Target, a Hedgehog/Intein (Hint) domain-containing protein from Alphaproteobacteria: MSNVTTGHVIGQDSSGTRQKTEVRGIAAGTVVLTLDGALPVEFLSPGDRIVTREGMRVVREVNVHRYSGPAIRVSAGALGHDRPEQELVLPDETLILIRDWRAQALFGKAQATVPIARIADGEFIAPTRVLSMRLYDLRFDTPQVVYAEGLELACGAVDPAGAKIAAE

Starting binder, a nanobody: QLQLVESGGGLVQPGGSLRLSCEASGFTFSDYDMGWYRQAPGKQRELVAYIFSSGSTVYADSVKGRFTISRDNAKNTVYLQMNSLRPEDTAIYYCAKMPLSSSAFGKPYWGKGTPVTVSS

In silico complex, binder last:
């Protein structure tokens, strides 16, 4: 049923909303694995060293914004191995890397990066809505997958336009 | 003993309809997601339609609007209503029982399959 018609999120072409320039971001309070330990995302700053699937990578930008709209509630342990350790609420289009049986069963692949809404079961991974959620959009030199409460969440790269200005 | 018994396959003309059934036994049916998959000659098995234990559904793009998956928990049965059939829908159709959401090492359990042929 996960019938998500709208949530004005960054990446929708509507009045006052930016086109697809960001991956959703990670909610305040969510613990992210770094080389300095597991830290709430709001404690991260540019220059911090984050554990990613490609090894250690340095965060280049941390963009903070407010989100209101469709979300997915992920019950504690819903993805196996106690992941997440506690309930998380994520924007419904948050990109998650799926490497378990769901990847083959739902997407025909050994692994798949998909919006979390695509694995909603209506019970343990269930649609909801949020009125206000502060999101921390971590940006790297290249797209990365970070570990947030044991979930593997996709993060985007910095905007090349800003880098070109600095070069001149 | 865990069993999935598919039925309802056969030969049908383009534009026709078929209804597949999969009767399940040996597990608590209402706790599990179920799916219909198909495999055409020379191709990999692919998802056709998926139904969560909650009743929510997902469809492959190629069948949206033409196929409907449903379940009847009282009869331990999952159905696939196939309308507006096309020659490219020709395949062996398999019913599958998914692992529980929390399973780290679960694998789908597959039925024996039921052949569907749509004559061109």

The site combined helical target residues, including W101, R102, A105 and L106, with loops around A78 to H81 and A120 to F124. The nanobody's CDR3 met A78, H81, W101 and R102, its CDR2 covered L106 and A120 to G122, and its framework reached A105 and L106.

Numbering runs sequentially along each chain and follows no antibody scheme. All structures and binding changes came from a model's assessment of each predicted interface, not from measurement.

## Mutant 1: position 104

The first mutation was A to Y at position 104 in CDR3, where alanine had rested against target H81. The mutant was predicted to bind better and became the running best. Tyrosine kept the H81 contact and also reached target R83 and D100, so its large ring probably covered surface that a methyl group could not.

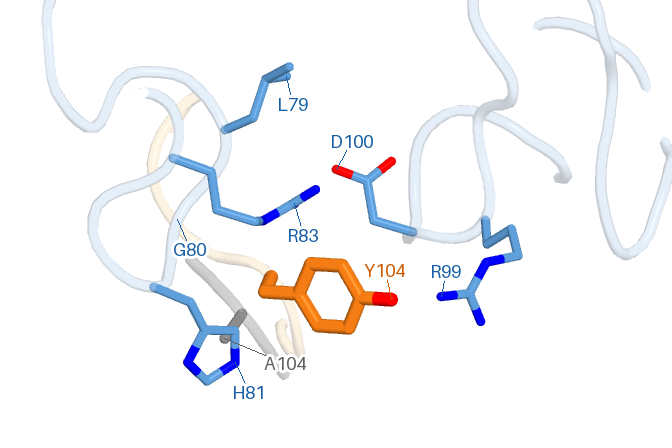
A to Y at position 104, with the old side chain gray, the new one orange, and target residues including H81, R83, R99 and D100 blue. Only one of the repeated predictions is pictured each time, with dashes for its possible hydrogen bonds; the discussion ignores those that don't recur across predictions.

## Mutant 2: position 103

With Y104 in place, S to G at position 103 altered a CDR3 residue whose backbone hydrogen-bonded to target W101. Predicted binding was far worse, and the model found no reliable placement for the nanobody. Glycine can make the same backbone bond, so the cost may have come from a more flexible loop.

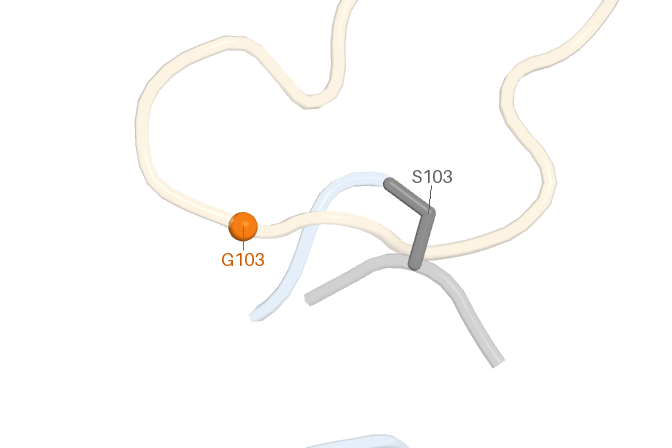
S to G at position 103, overlaid on the earlier design's pose, with no target residue near enough to draw.

## Mutant 3: position 50

In CDR2, Y to N at position 50 replaced a ring that lay against target L106. By the model, this mutant was far less likely to bind, and its docking was uncertain. Small, polar asparagine was probably a poor partner for the hydrophobic leucine.

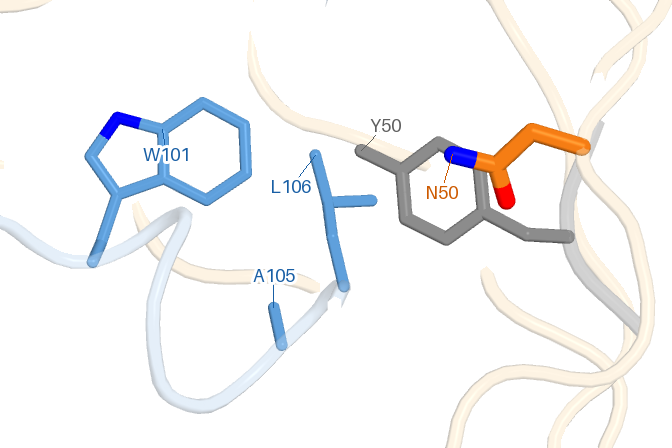
Y to N at position 50, with target W101, A105 and L106.

## Mutant 4: position 102

S to V at position 102 changed a CDR3 serine that only grazed target G77, A78 and G80. The mutant was predicted to bind far worse. No dependable complex emerged, and the serine's faint contacts did not explain so large a loss.

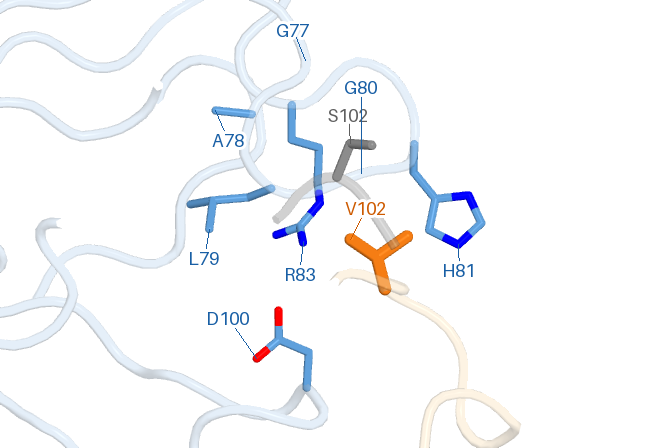
S to V at position 102, overlaid on the earlier design's pose, with target residues including G77, A78 and G80.

## Mutant 5: position 100

L to P at position 100 replaced a CDR3 leucine in marginal contact with target W101. Predicted binding hardly moved, and the running best kept leucine. Proline brushed W101 just as lightly, suggesting that neither side chain contributed much to the interface.

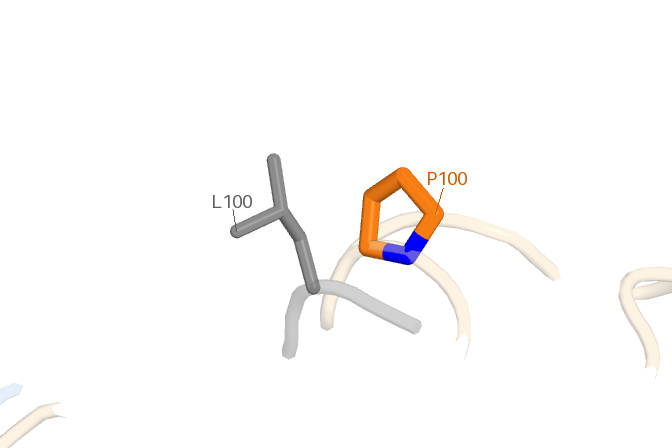
L to P at position 100, with no target residue close enough to show.

## Mutant 6: position 102

S to T at position 102 added a methyl group to the serine skirting target G77, A78 and G80. The model found this mutant about as likely to bind, and it was not kept. Threonine lightly touched those residues and H81, while neighboring binder S101 lost hydrogen bonds to target A78 and R102. Threonine is branched like valine, so valine's problem may have been its lack of polarity.

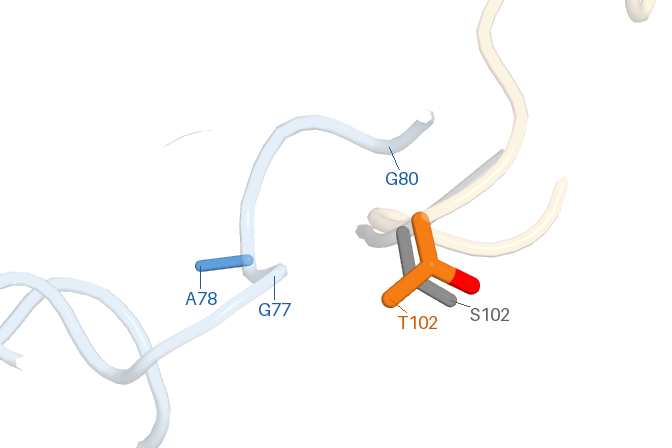
S to T at position 102, beside target G77, A78 and G80.

## Mutant 7: position 102

S to E at position 102 put a negative charge where serine had skimmed the same target loop. Predicted binding was essentially unchanged, so serine stayed. Glutamate made only glancing contacts with target G77, A78, G80 and H81. Tolerance of serine, threonine and glutamate, but not valine, suggested that polarity mattered more here than size.

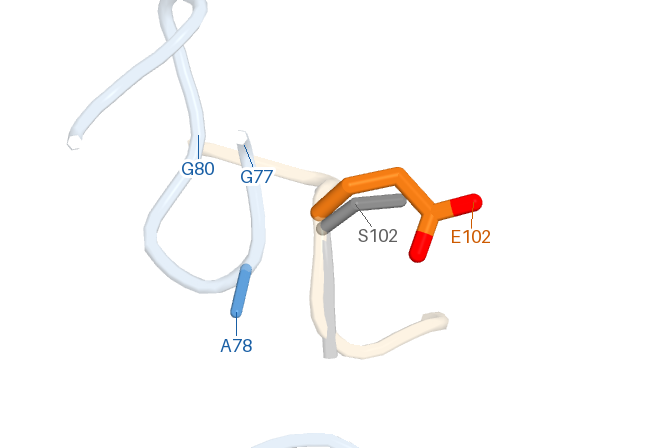
S to E at position 102, beside target G77, A78 and G80.

## Mutant 8: position 54

S to E at position 54 replaced a CDR2 serine that hydrogen-bonded to the backbone of target D121 and sat against G122. This mutant was far less likely to bind, by the model, which could not settle on a pose. Glutamate lacks serine's hydroxyl donor, and it may also have been crowded or repelled near the target's acidic D121 and E123.

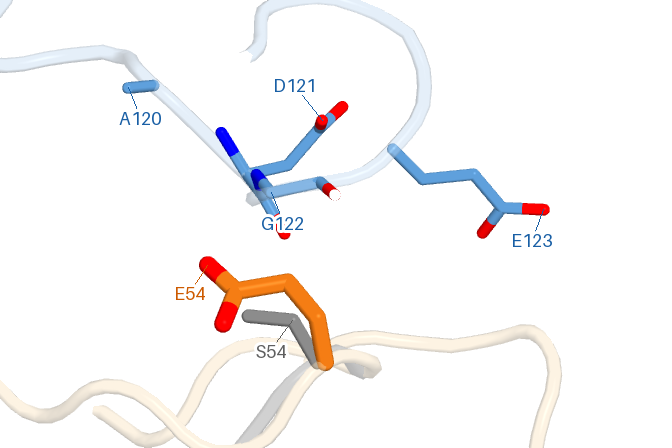
S to E at position 54, overlaid on the earlier design's pose, with target A120, D121, G122 and E123.

## Mutant 9: position 99

P to V at position 99 removed a CDR3 proline that leaned on target W101. The prediction was for far worse binding, with no trustworthy arrangement of the two chains. Valine is similarly sized and nonpolar, which hinted that proline's ring shape or backbone restraint was what counted.

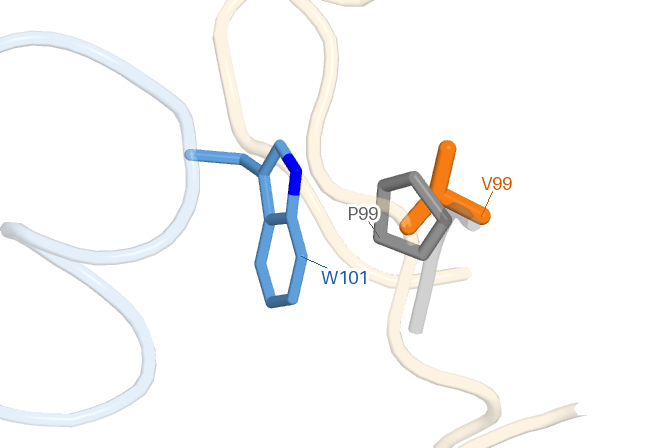
P to V at position 99, overlaid on the earlier design's pose, with target W101.

## Mutant 10: position 99

P to S at position 99 offered target W101 a small polar residue in place of that same proline. Serine, too, was predicted to bind far worse and left the pose unresolved. Together, the two substitutions suggested that proline both fitted against the tryptophan and held CDR3 in shape.

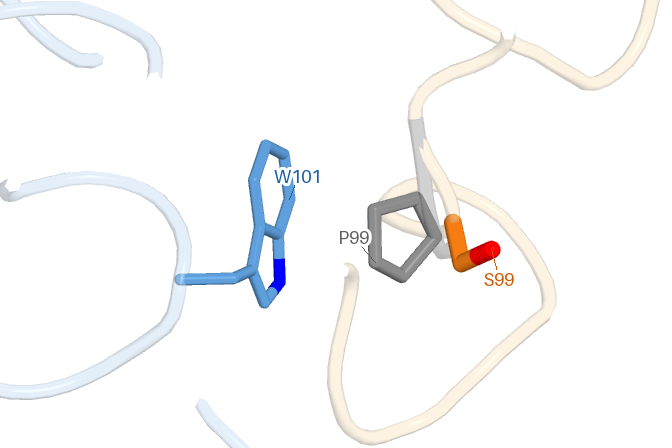
P to S at position 99, overlaid on the earlier design's pose, with target W101.

## Mutant 11: position 98

M to Y at position 98 changed another CDR3 residue nestled against target W101. The model rated the mutant far less likely to bind and could not place it with confidence. Flexible methionine can mold itself to a tryptophan, whereas a rigid, bulkier tyrosine may not have fitted.

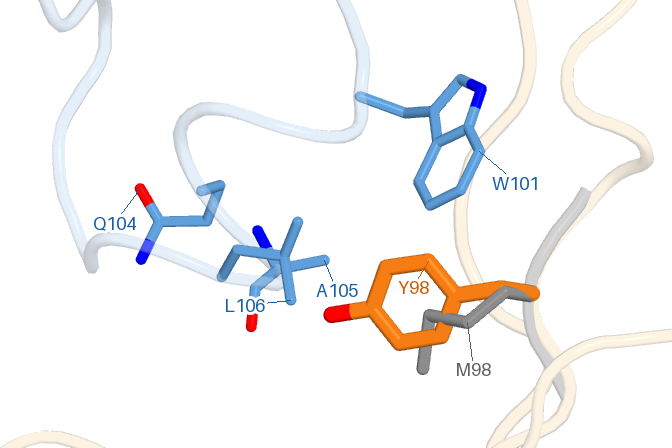
M to Y at position 98, overlaid on the earlier design's pose, with target W101, Q104, A105 and L106.

## Mutant 12: position 50

Y to V at position 50 exchanged the CDR2 ring on target L106 for a small hydrophobic side chain. Predicted binding became far worse, again without a reliable complex. Since both asparagine and valine fared badly, this position probably needed tyrosine's reach or flat surface, beyond hydrophobicity alone.

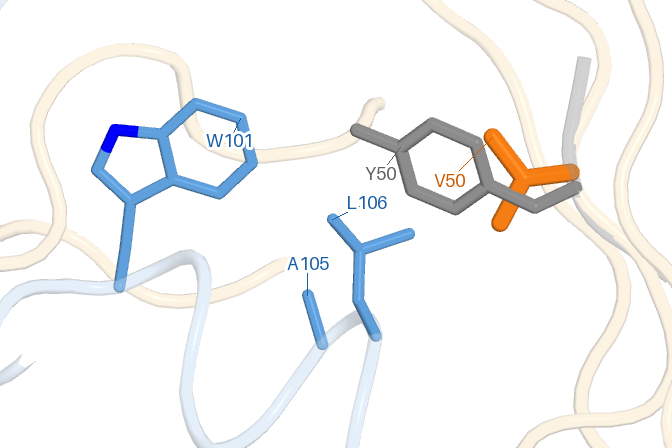
Y to V at position 50, overlaid on the earlier design's pose, with target W101, A105 and L106.

## Mutant 13: position 101

S to R at position 101 replaced a CDR3 serine that hydrogen-bonded to the backbone of target A78 and, through both side chain and backbone, to target R102. The mutant was predicted to bind far better and became the running best, now carrying R101 and Y104.

Arginine kept the bond to A78 and its own backbone bond to R102, and added packing against target A78 and F124. Elsewhere, binder S56 gained a hydrogen bond to the backbone of target D121, while binder F105 lost its packing against target H81. Arginine probably suited this spot because its long stem could cover nonpolar surface while its tip donated a hydrogen bond.

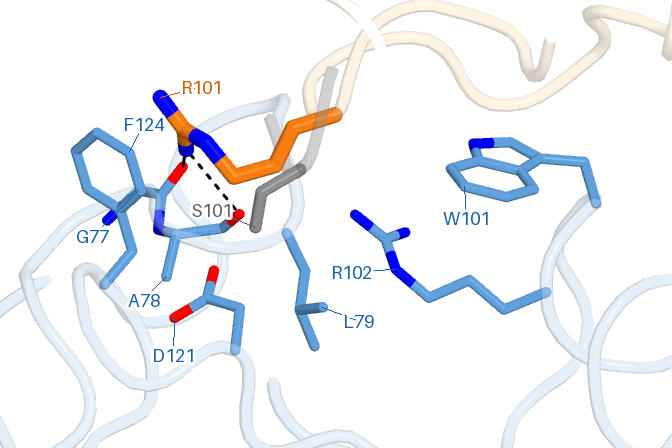
S to R at position 101, with target residues including A78, R102, D121 and F124.

## Mutant 14: position 101

R to F at position 101 put an aromatic ring where arginine had engaged target A78, R102 and F124. The mutant was predicted to bind worse, so arginine remained. Phenylalanine kept the backbone bond to R102 but lay against target W101, R102 and L106, and binder S102 gained a backbone hydrogen bond with target G80. These contacts apparently did not make up for those lost at A78 and F124.

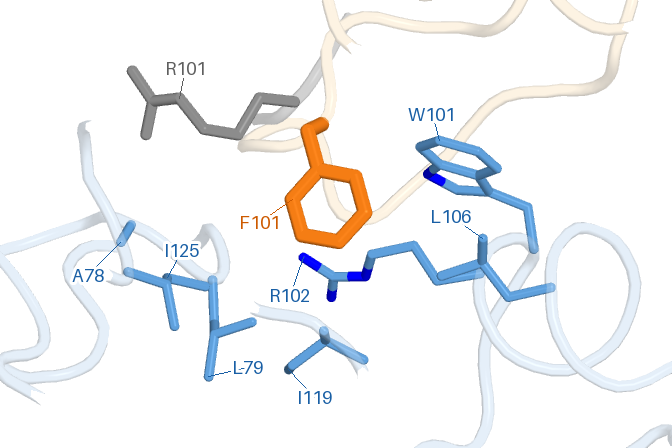
R to F at position 101, with target residues including A78, W101, R102 and L106.

## Mutant 15: position 56

S to Q at position 56 lengthened the CDR2 residue that had acquired a hydrogen bond to the backbone of target D121. By the model, binding was about equally likely, and serine was retained. Glutamine gave up the bond and rested against target D121 and G122, seemingly an even trade.

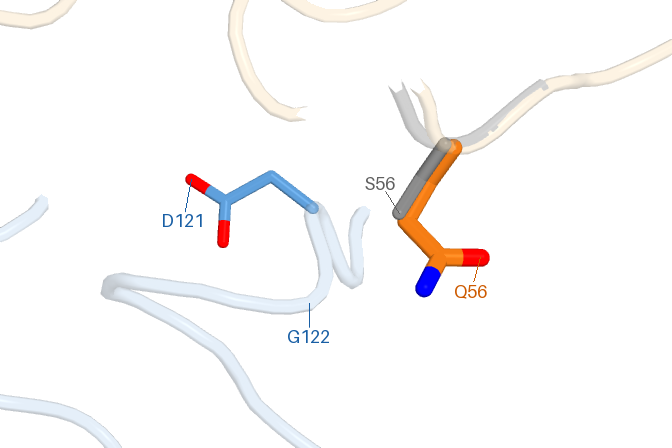
S to Q at position 56, with target D121 and G122.

## Mutant 16: position 101

R to Y at position 101 substituted a hydroxyl-bearing ring for the arginine contacting target A78, R102 and F124. The model judged this mutant less likely to bind, and the running best stood. Tyrosine preserved the packing against A78 and F124 and the backbone bond to R102, but made no hydrogen bond to A78. Binder F105 regained target H81, while binder S56 lost its bond to target D121. Both aromatic replacements lacked the A78 bond and the positive charge, so either feature may have contributed to arginine's advantage.

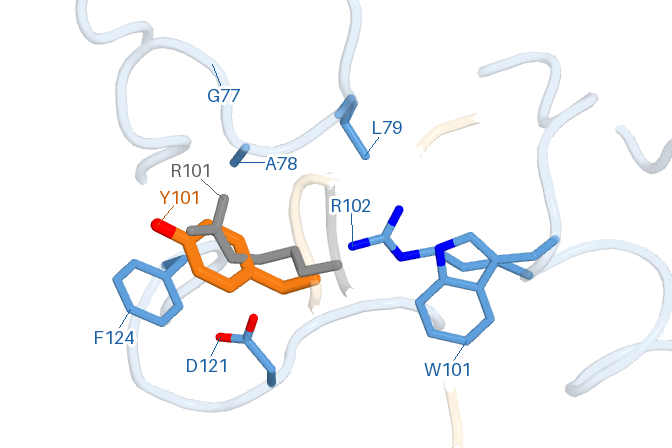
R to Y at position 101, with target residues including A78, R102, D121 and F124.

## The final design

The best design overall was mutant 13, which combined A to Y at position 104 with S to R at position 101. It was predicted to bind far better than the starting nanobody, with a confidently modelled interface.

Final sequence: QLQLVESGGGLVQPGGSLRLSCEASGFTFSDYDMGWYRQAPGKQRELVAYIFSSGSTVYADSVKGRFTISRDNAKNTVYLQMNSLRPEDTAIYYCAKMPLRSSYFGKPYWGKGTPVTVSS

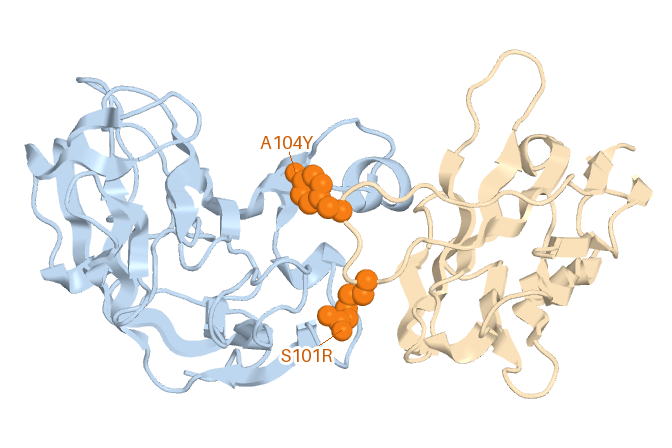
The whole final complex, with the target pale blue, the binder pale orange, and the changed side chains R101 and Y104 as orange spheres.

The predictions favored long side chains with polar ends at two CDR3 positions. At 101, arginine combined packing against target A78 and F124 with a hydrogen bond to the A78 backbone, outperforming serine and both aromatics. At 104, tyrosine lay against target R83 and D100 and, in the final complex, hydrogen-bonded to target R99.

They also favored keeping the binder's existing core: flexible M98 and rigid P99 against target W101, aromatic Y50 against target L106, the small hydroxyl of S54 at the target D121 backbone, and S103 within CDR3. Binder Y37, L47 and F52 made contacts too, but were never varied.

The model tolerated proline at binder position 100, glutamine at 56 and polar replacements at 102, without gain. It strongly disfavored shrinking Y50, replacing P99, or introducing tyrosine at 98, glutamate at 54, valine at 102 or glycine at 103.